The starting design is a helical minibinder of 85 residues, and its target is a Tox-URI2 domain-containing protein from Bacteroidota. Modelled together, the two do not settle into any dependable arrangement, so how the binder sits is uncertain. Every structure and binding outcome described here is computed rather than measured.

Target sequence: MAKHGNSLDNEKEHHLYAIHDRKEKDIFKYGISDKPIGKDGYSSRMREQINFLNAAVGIIRYVGEILIKGIIGRKKARQLEDEHIKAYERKKGRKPRGNRR

Starting binder sequence: MTLELAAAKGFLYSQLYDKGKITKKEVDDASDKIFKENKDNPAKLIKIFIDVFDNGLDDEEYTEEVANMDDKDEEIKNLIKLVRQ

In silico complex, binder last:
């Protein structure tokens, strides 16, 4: 059975990223990806989300940042992502707007 | 077209851009068209798209889910073929 890409036993190299809202000066969302970082400094997961967000507002408002590279395995990447979301929540009293699951 | 298919179309265009098969202008124009065609529920479209990438499958897995969706238009079918090349 082929392994699911977001499975915790995925051992590929991951990165942790943030999507920033430049207007509100706020972190919109944290995320992880095991996809290569492209020539524009974004992985496809970052770029796809940023493109949709900016298309919705008609300006370049949302930008991405790679926070941590070289994370081996999805389990560790999810742990680091969760730590960032929790730290944000302690500071702001809510999760980032794009991480409200 | 459903919002799920609209989000899938945006994903497929973004894959073509990542692969160097279309320009930045082409993918940005496609995103604008998708939002213009789905103005009635832009927040829901954005939520569906973000959910795909927040809890999402890798690109190959999601492409296969899109390939299995009902009621794909010819544009989506062609995009899938191009992504798979």
């Amino acid at each position: 059975m082929a392994k699911h890409g977001n499975s915790l036993d995925n051992e590929k190299e991951h990165h942790l990223y943030a999507i920033h809202d430049r207007k509100e000066k706020d972190i919109f969302k944290y995320g992880i990806s095991d996809k290569p970082i492209g020539k524009d400094g974004y992985s496809s997961r970052m770029r796809e989300q940023i493109n949709f967000l900016n298309a919705a507002v008609g300006i370049i408002r949302y930008v991405g940042e790679i926070l941590i590279k070289g994370i081996i395995g999805r389990k560790k990447a999810r742990q680091l992502e969760d730590e960032h979301i929790k730290a944000y929540e302690r500071k702001k009293g809510r999760k980032p707007r794009g991480n409200r699951r | 077209m459903t919002l799920e298919l609209a989000a899938a179309k945006g994903f497929l265009y973004s894959q073509l851009y990542d692969k160097g098969k279309i320009t930045k202008k082409e993918v940005d124009d496609a995103s604008d068209k998708i939002f213009k065609e789905n103005k009635d529920n832009p927040a829901k479209l954005i939520k569906i798209f973000i959910d795909v990438f927040d809890n999402g499958l890798d690109d190959e897995e999601y492409t296969e889910e899109v390939a299995n969706m009902d009621d794909k238009d010819e544009e989506i079918k062609n995009l899938i073929k191009l992504v798979r090349q």

Each variant carries one mutation in the binder and is compared with the template, meaning the best design so far. The starting design is the first template.

Introduce Phe35Leu, in the binder's second helix, and the prediction is no real shift in binding. An aromatic ring gives way to a smaller side chain that is still hydrophobic. Neither design can be placed reliably on the target, so the comparison says little about what this position needs. The template keeps Phe35.

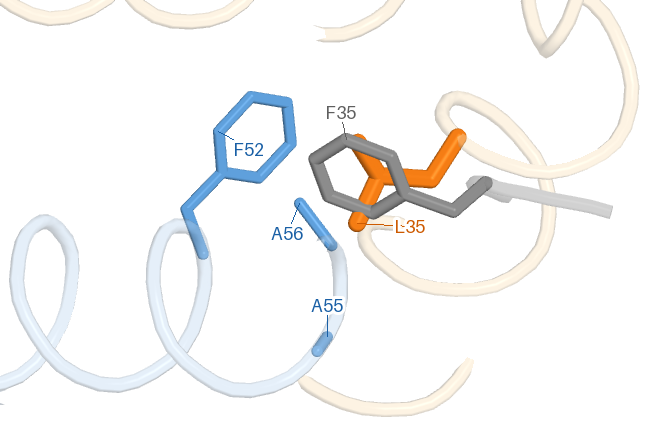
Phe35Leu with target residues Phe52, Ala55 and Ala56, showing the old side chain in gray, the new one in orange and the target's residues in blue. Here and below, any dashes link polar atoms that lie close in one sampled model; some don't hold up in repeat predictions, and the text doesn't count them.

Tyr17Glu, in the first helix, weakens predicted binding to the target. The mutation trades a broad aromatic surface for a negative charge, but with the binder's placement uncertain both before and after, no contact can explain the decline. Tyr17 stays.

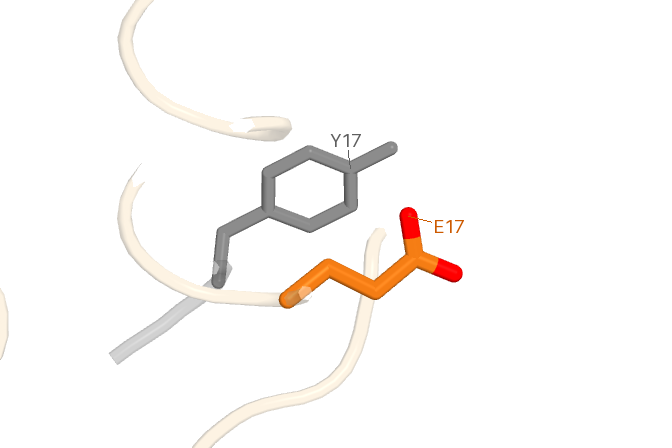
Tyr17Glu, with the old binder laid onto the new pose and no target residue near enough to draw.

With Phe53Tyr, in the third helix, predicted binding improves. The binder now takes up a well-defined position, in which Tyr53 lies against the target's Arg45, Glu48 and Gln49 and hydrogen bonds to Glu48. Tyrosine differs from phenylalanine only by a hydroxyl, which probably suits this polar stretch of target helix by adding a directional bond while preserving the ring. This variant becomes the template.

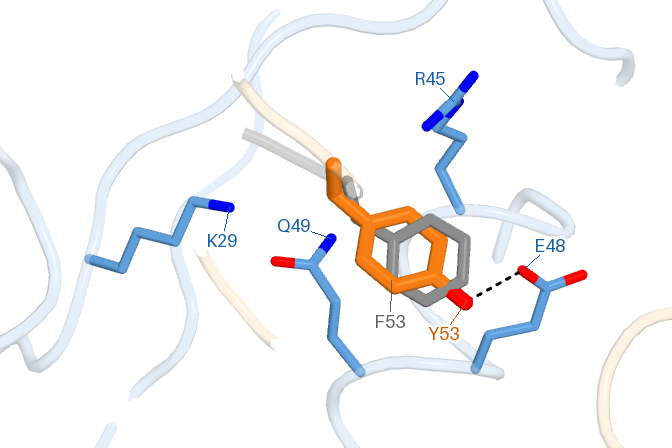
Phe53Tyr with target residues Lys29, Arg45, Glu48 and Gln49.

Introduce Asp59Gln, in the fourth helix, and the result is a steep decline in predicted binding. Asp59 forms a salt bridge with the target's Arg45, whereas the variant has no reliable docking position. Glutamine can hydrogen bond but carries no charge, which suggests that the charge pairing helps to hold the binder in place. Asp59 is retained.

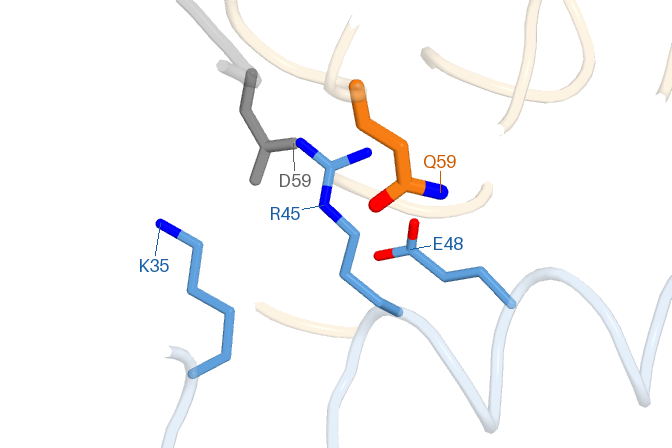
Asp59Gln, laid onto the template's pose, with target residues Lys35, Arg45 and Glu48.

Leu45Tyr, in the third helix, greatly weakens modelled binding. The binder's Leu45 rests against the target's Phe52, and with tyrosine in its place the arrangement of the complex becomes uncertain. A likely reason is that the larger, polar-tipped ring fits poorly in a hydrophobic space that suits leucine. The template is unchanged.

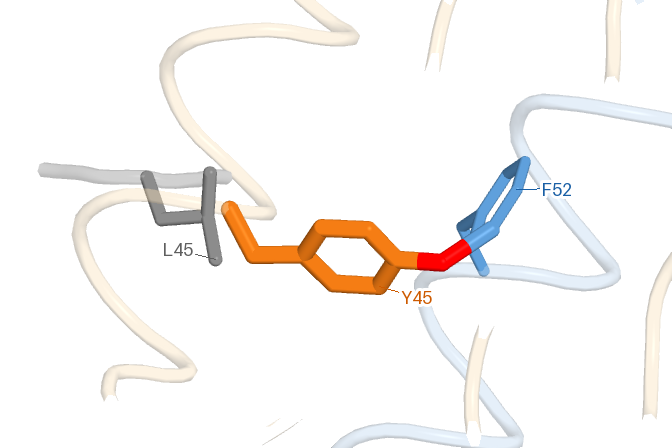
Leu45Tyr beside the target's Phe52.

In the case of Phe49Tyr, also in the third helix, predicted binding suffers. Both rings contact the target's Glu48 and Phe52, but in the variant the binder's neighbouring Ile50 loses its contact with the target's Phe28. The hydroxyl gains no hydrogen bond to the target and may nudge the helix out of its best fit. The substitution favored at position 53 therefore does not transfer to this site, and Phe49 stays.

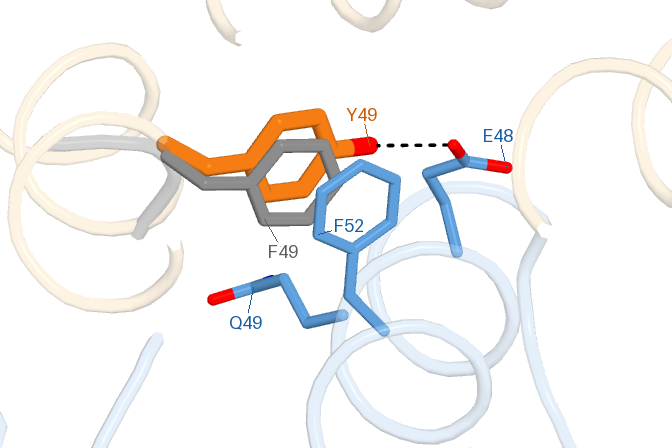
Phe49Tyr with target residues Glu48, Gln49 and Phe52.

Introduce Phe35Ile and computed binding falls sharply. In the current template, Phe35 reaches from the second helix across the target's Phe52, Ala55 and Ala56, while the isoleucine variant cannot be docked with confidence. Isoleucine is hydrophobic too, but it is shorter and branches near the backbone, so it probably cannot cover this patch. The earlier neutral result with leucine came from a template with no settled interface to lose. Phe35 is kept.

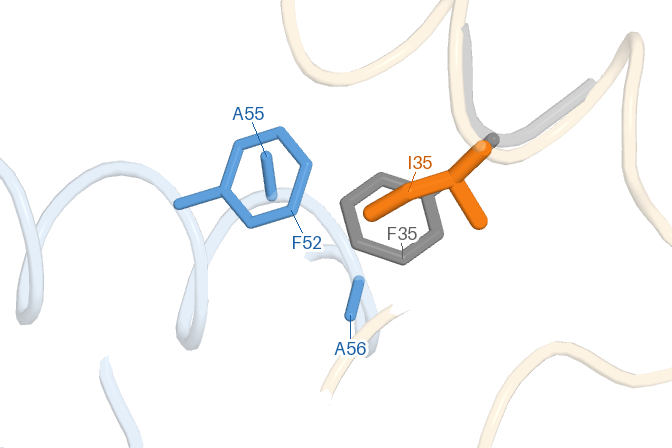
Phe35Ile, laid onto the template's pose, with target residues Phe52, Ala55 and Ala56.

Glu61Ala, in the fourth helix, severely weakens predicted binding. Glu61 lies against His4, in a loop near the target's amino terminus, and hydrogen bonds to it. Alanine has neither the reach nor the polar group for this, and the binder's position becomes ill-defined, suggesting that the contact serves as a tether. Glu61 remains.

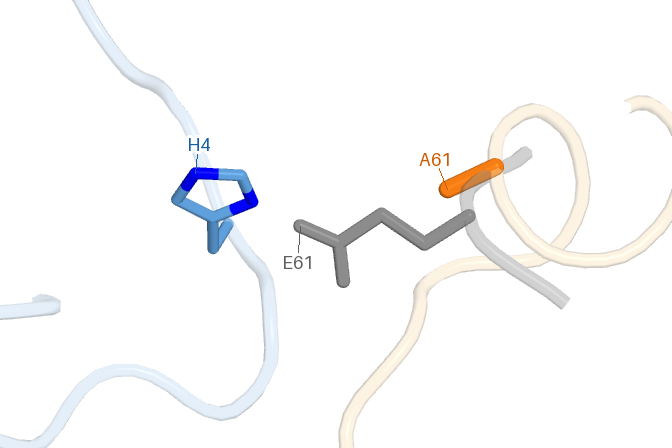
Glu61Ala beside the target's His4.

With Asp18Tyr, in the first helix, predicted binding suffers badly. Asp18 touches the target's Ser44 and Glu48, which brings its negative charge close to that of Glu48. Tyrosine removes the like charge, yet the variant has no dependable placement. The bulk of the ring plausibly costs more than the relief of repulsion gains, and the mutation is set aside.

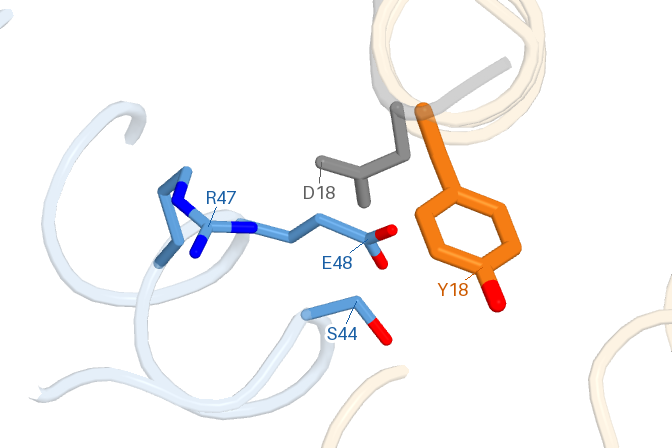
Asp18Tyr, laid onto the template's pose, with target residues Ser44, Arg47 and Glu48.

Introduce Leu45Gly and what follows is a large drop in modelled binding. The side chain that meets the target's Phe52 is gone, and the complex is no longer well defined. Glycine may also loosen the binder's third helix. Since tyrosine fares poorly here as well, the position appears to need a hydrophobic side chain of moderate size. Leu45 stays.

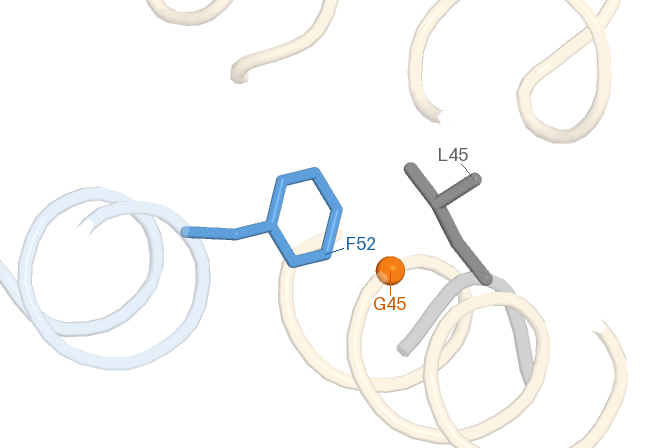
Leu45Gly beside the target's Phe52.

Ile34Val, in the second helix, weakens predicted binding. Ile34 only grazes the target's Phe52, yet shortening it by one carbon leaves the binder without a reliable position. So light a contact hardly explains the result, although the isoleucine may also support the binder's own packing. Ile34 is retained.

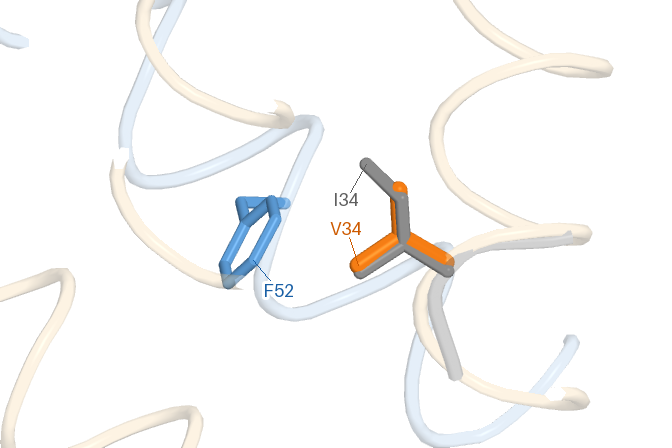
Ile34Val beside the target's Phe52.

In the case of Asp18Thr, predicted binding improves greatly. Where aspartate sets a negative charge beside the target's Glu48, threonine makes a hydrogen bond to it. Taken with the tyrosine result, this suggests that the site favors a side chain that is small, neutral and polar. The gain comes even though the binder's Phe35 loses touch with the target's Ala55 and the binder's Asp59 now lies near the like charge of Glu48. This variant, carrying Thr18 and Tyr53, becomes the template.

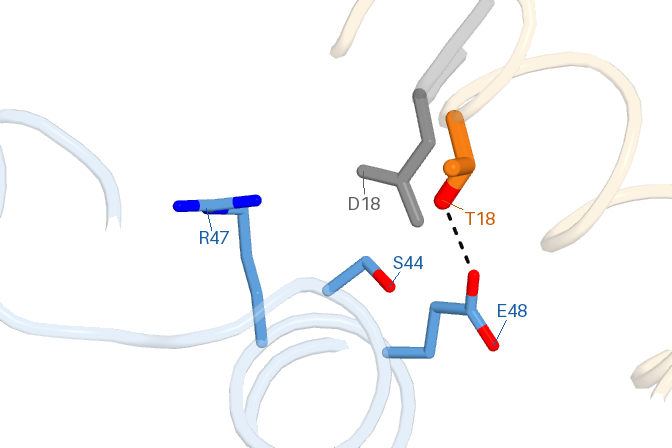
Asp18Thr with target residues Ser44, Arg47 and Glu48.

Introduce Asp58Ser, in the loop between the third and fourth helices, and essentially no shift in binding is predicted. A glancing contact with the target's Arg45 is exchanged for equally light ones with its Gly5 and Asn6. The binder's Asp59 is no longer close to the target's Glu48, but this brings no evident benefit. The template keeps Asp58.

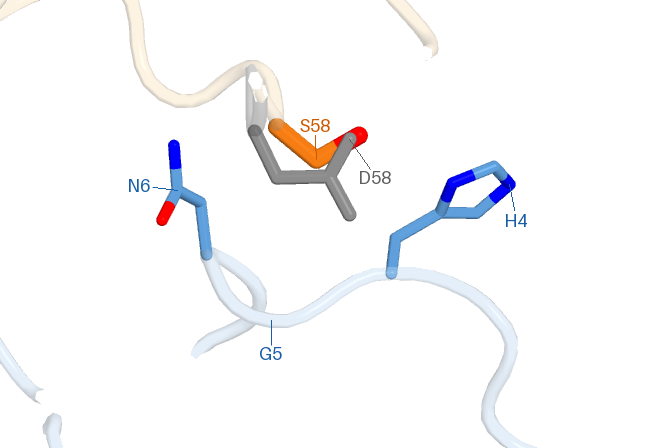
Asp58Ser with target residues His4, Gly5 and Asn6.

Lys24Trp, in the second helix, sharply weakens computed binding. Lysine just brushes the target's Asn51, while tryptophan presses against it, and the binder's Phe35 regains the target's Ala55. However, the binder's Tyr53 loses a backbone hydrogen bond with the target's Arg45. The large ring may displace the binder enough to disturb that region, so added local contact need not mean a better interface. Lys24 stays.

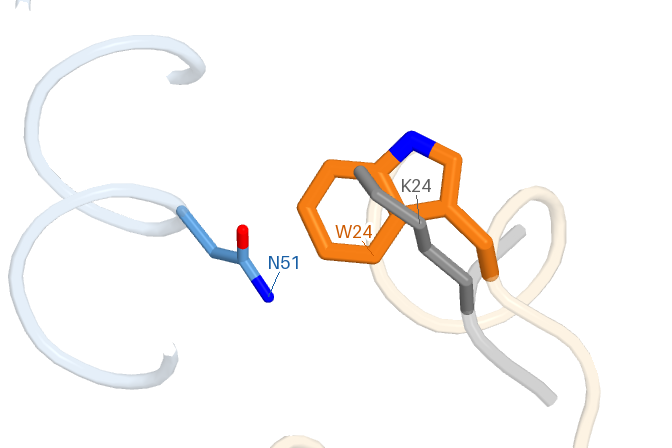
Lys24Trp beside the target's Asn51.

With Asp58Thr, predicted binding is largely unaffected. Threonine skims the target's His4 and Gly5 in place of its Arg45. Elsewhere, the binder's Phe35 recovers the target's Ala55, and the binder's Asp59 draws away from the target's Glu48. Aspartate, serine and threonine all perform similarly, so this loop position does not appear to depend on charge. The template is unchanged.

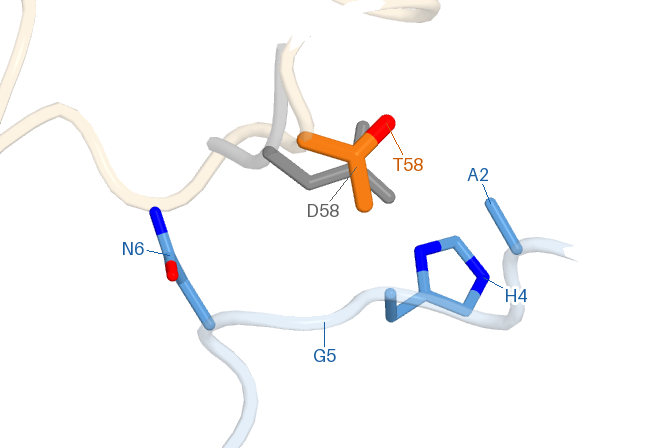
Asp58Thr with target residues Ala2, His4, Gly5 and Asn6.

Introduce Tyr53Ser and the prediction is a steep decline in binding. Serine hydrogen bonds to the target's Glu48 and Gln49 and still touches Gln49, but the packing against Arg45 and Glu48 and the backbone bond with Arg45 disappear. The wider interface also rearranges. The binder's Phe35, Ile46 and Phe49 gain contact with the target's Ala55, Leu53 and Glu48, respectively, while its Thr18 loses the bond to Glu48 and its Ser31 and Ile50 part from the target's Phe52 and Phe28. A hydroxyl alone thus seems insufficient, and the ring probably sets the spacing between the two proteins. Tyr53 is kept.

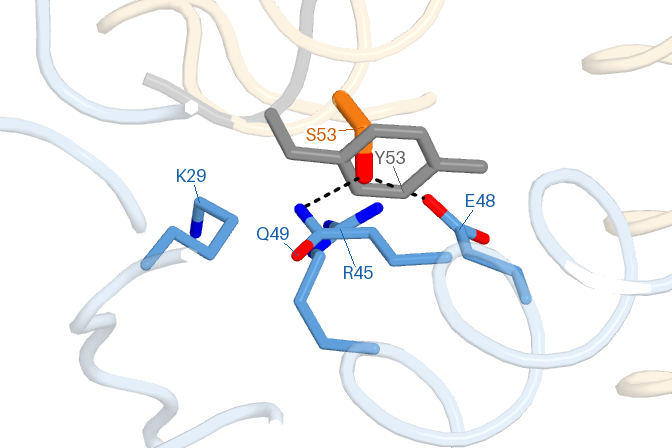
Tyr53Ser with target residues Lys29, Arg45, Glu48 and Gln49.

Ser14Gln, in the first helix, strengthens predicted binding to the target. Glutamine preserves serine's contact with the target's Glu48 and adds a hydrogen bond to its Asn51, which the binder's Lys24 now hydrogen bonds to as well. The longer side chain probably brings a polar group within range of a partner that serine cannot reach. The mutation is carried forward.

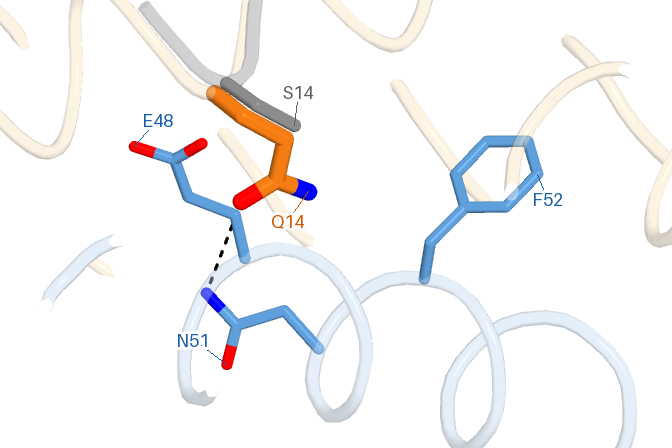
Ser14Gln with target residues Glu48, Asn51 and Phe52.

The best design of the series combines Ser14Gln, Asp18Thr and Phe53Tyr. It is predicted to bind far better than the starting design, and its interface is modelled with confidence.

Final binder sequence: MTLELAAAKGFLYQQLYTKGKITKKEVDDASDKIFKENKDNPAKLIKIFIDVYDNGLDDEEYTEEVANMDDKDEEIKNLIKLVRQ

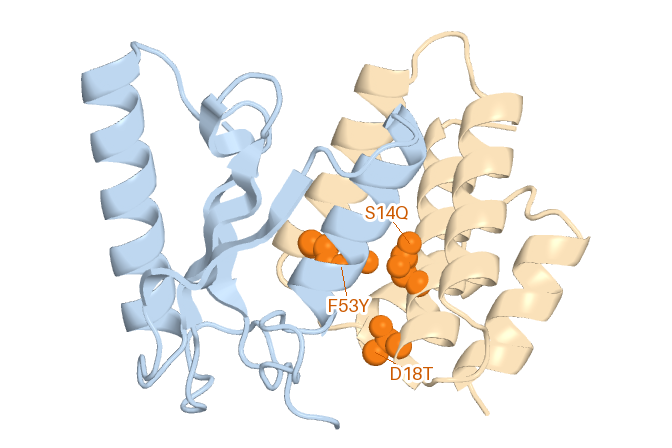
The whole final complex, with the target in pale blue, the binder in pale orange and the side chains that differ from the start as orange spheres.

Against this target, the predictions favor a binder that serves both the hydrophobic and the polar parts of one helix. The hydrophobic part, comprising the target's Phe52, Leu53, Ala55 and Ala56, is covered by the binder's Phe35, Leu45, Ile46, Phe49 and Ile50. Shape appears to matter here, with phenylalanine preferred at binder positions 35 and 49, leucine at 45 and isoleucine at nearby 34. The polar part, around the target's Glu48 and Asn51, favors hydrogen-bonding partners of suitable size: a hydroxyl-bearing ring at binder position 53, a small neutral hydroxyl side chain at 18, a longer amide at 14 and a flexible lysine at 24. Acidic side chains are favored at binder positions 59 and 61, facing the target's Arg45 and His4, while position 58 tolerates several small polar residues.

The predictions argue against a negative charge at binder position 18, bulky rings at 18, 24 or 45, and an added hydroxyl at 49. They also disfavor glutamate in place of the binder's Tyr17, which in the final model lies against the target's Arg47, as well as giving up the acidic groups at 59 and 61 or trimming the side chains at 34, 35, 45 and 53 once the interface is in place.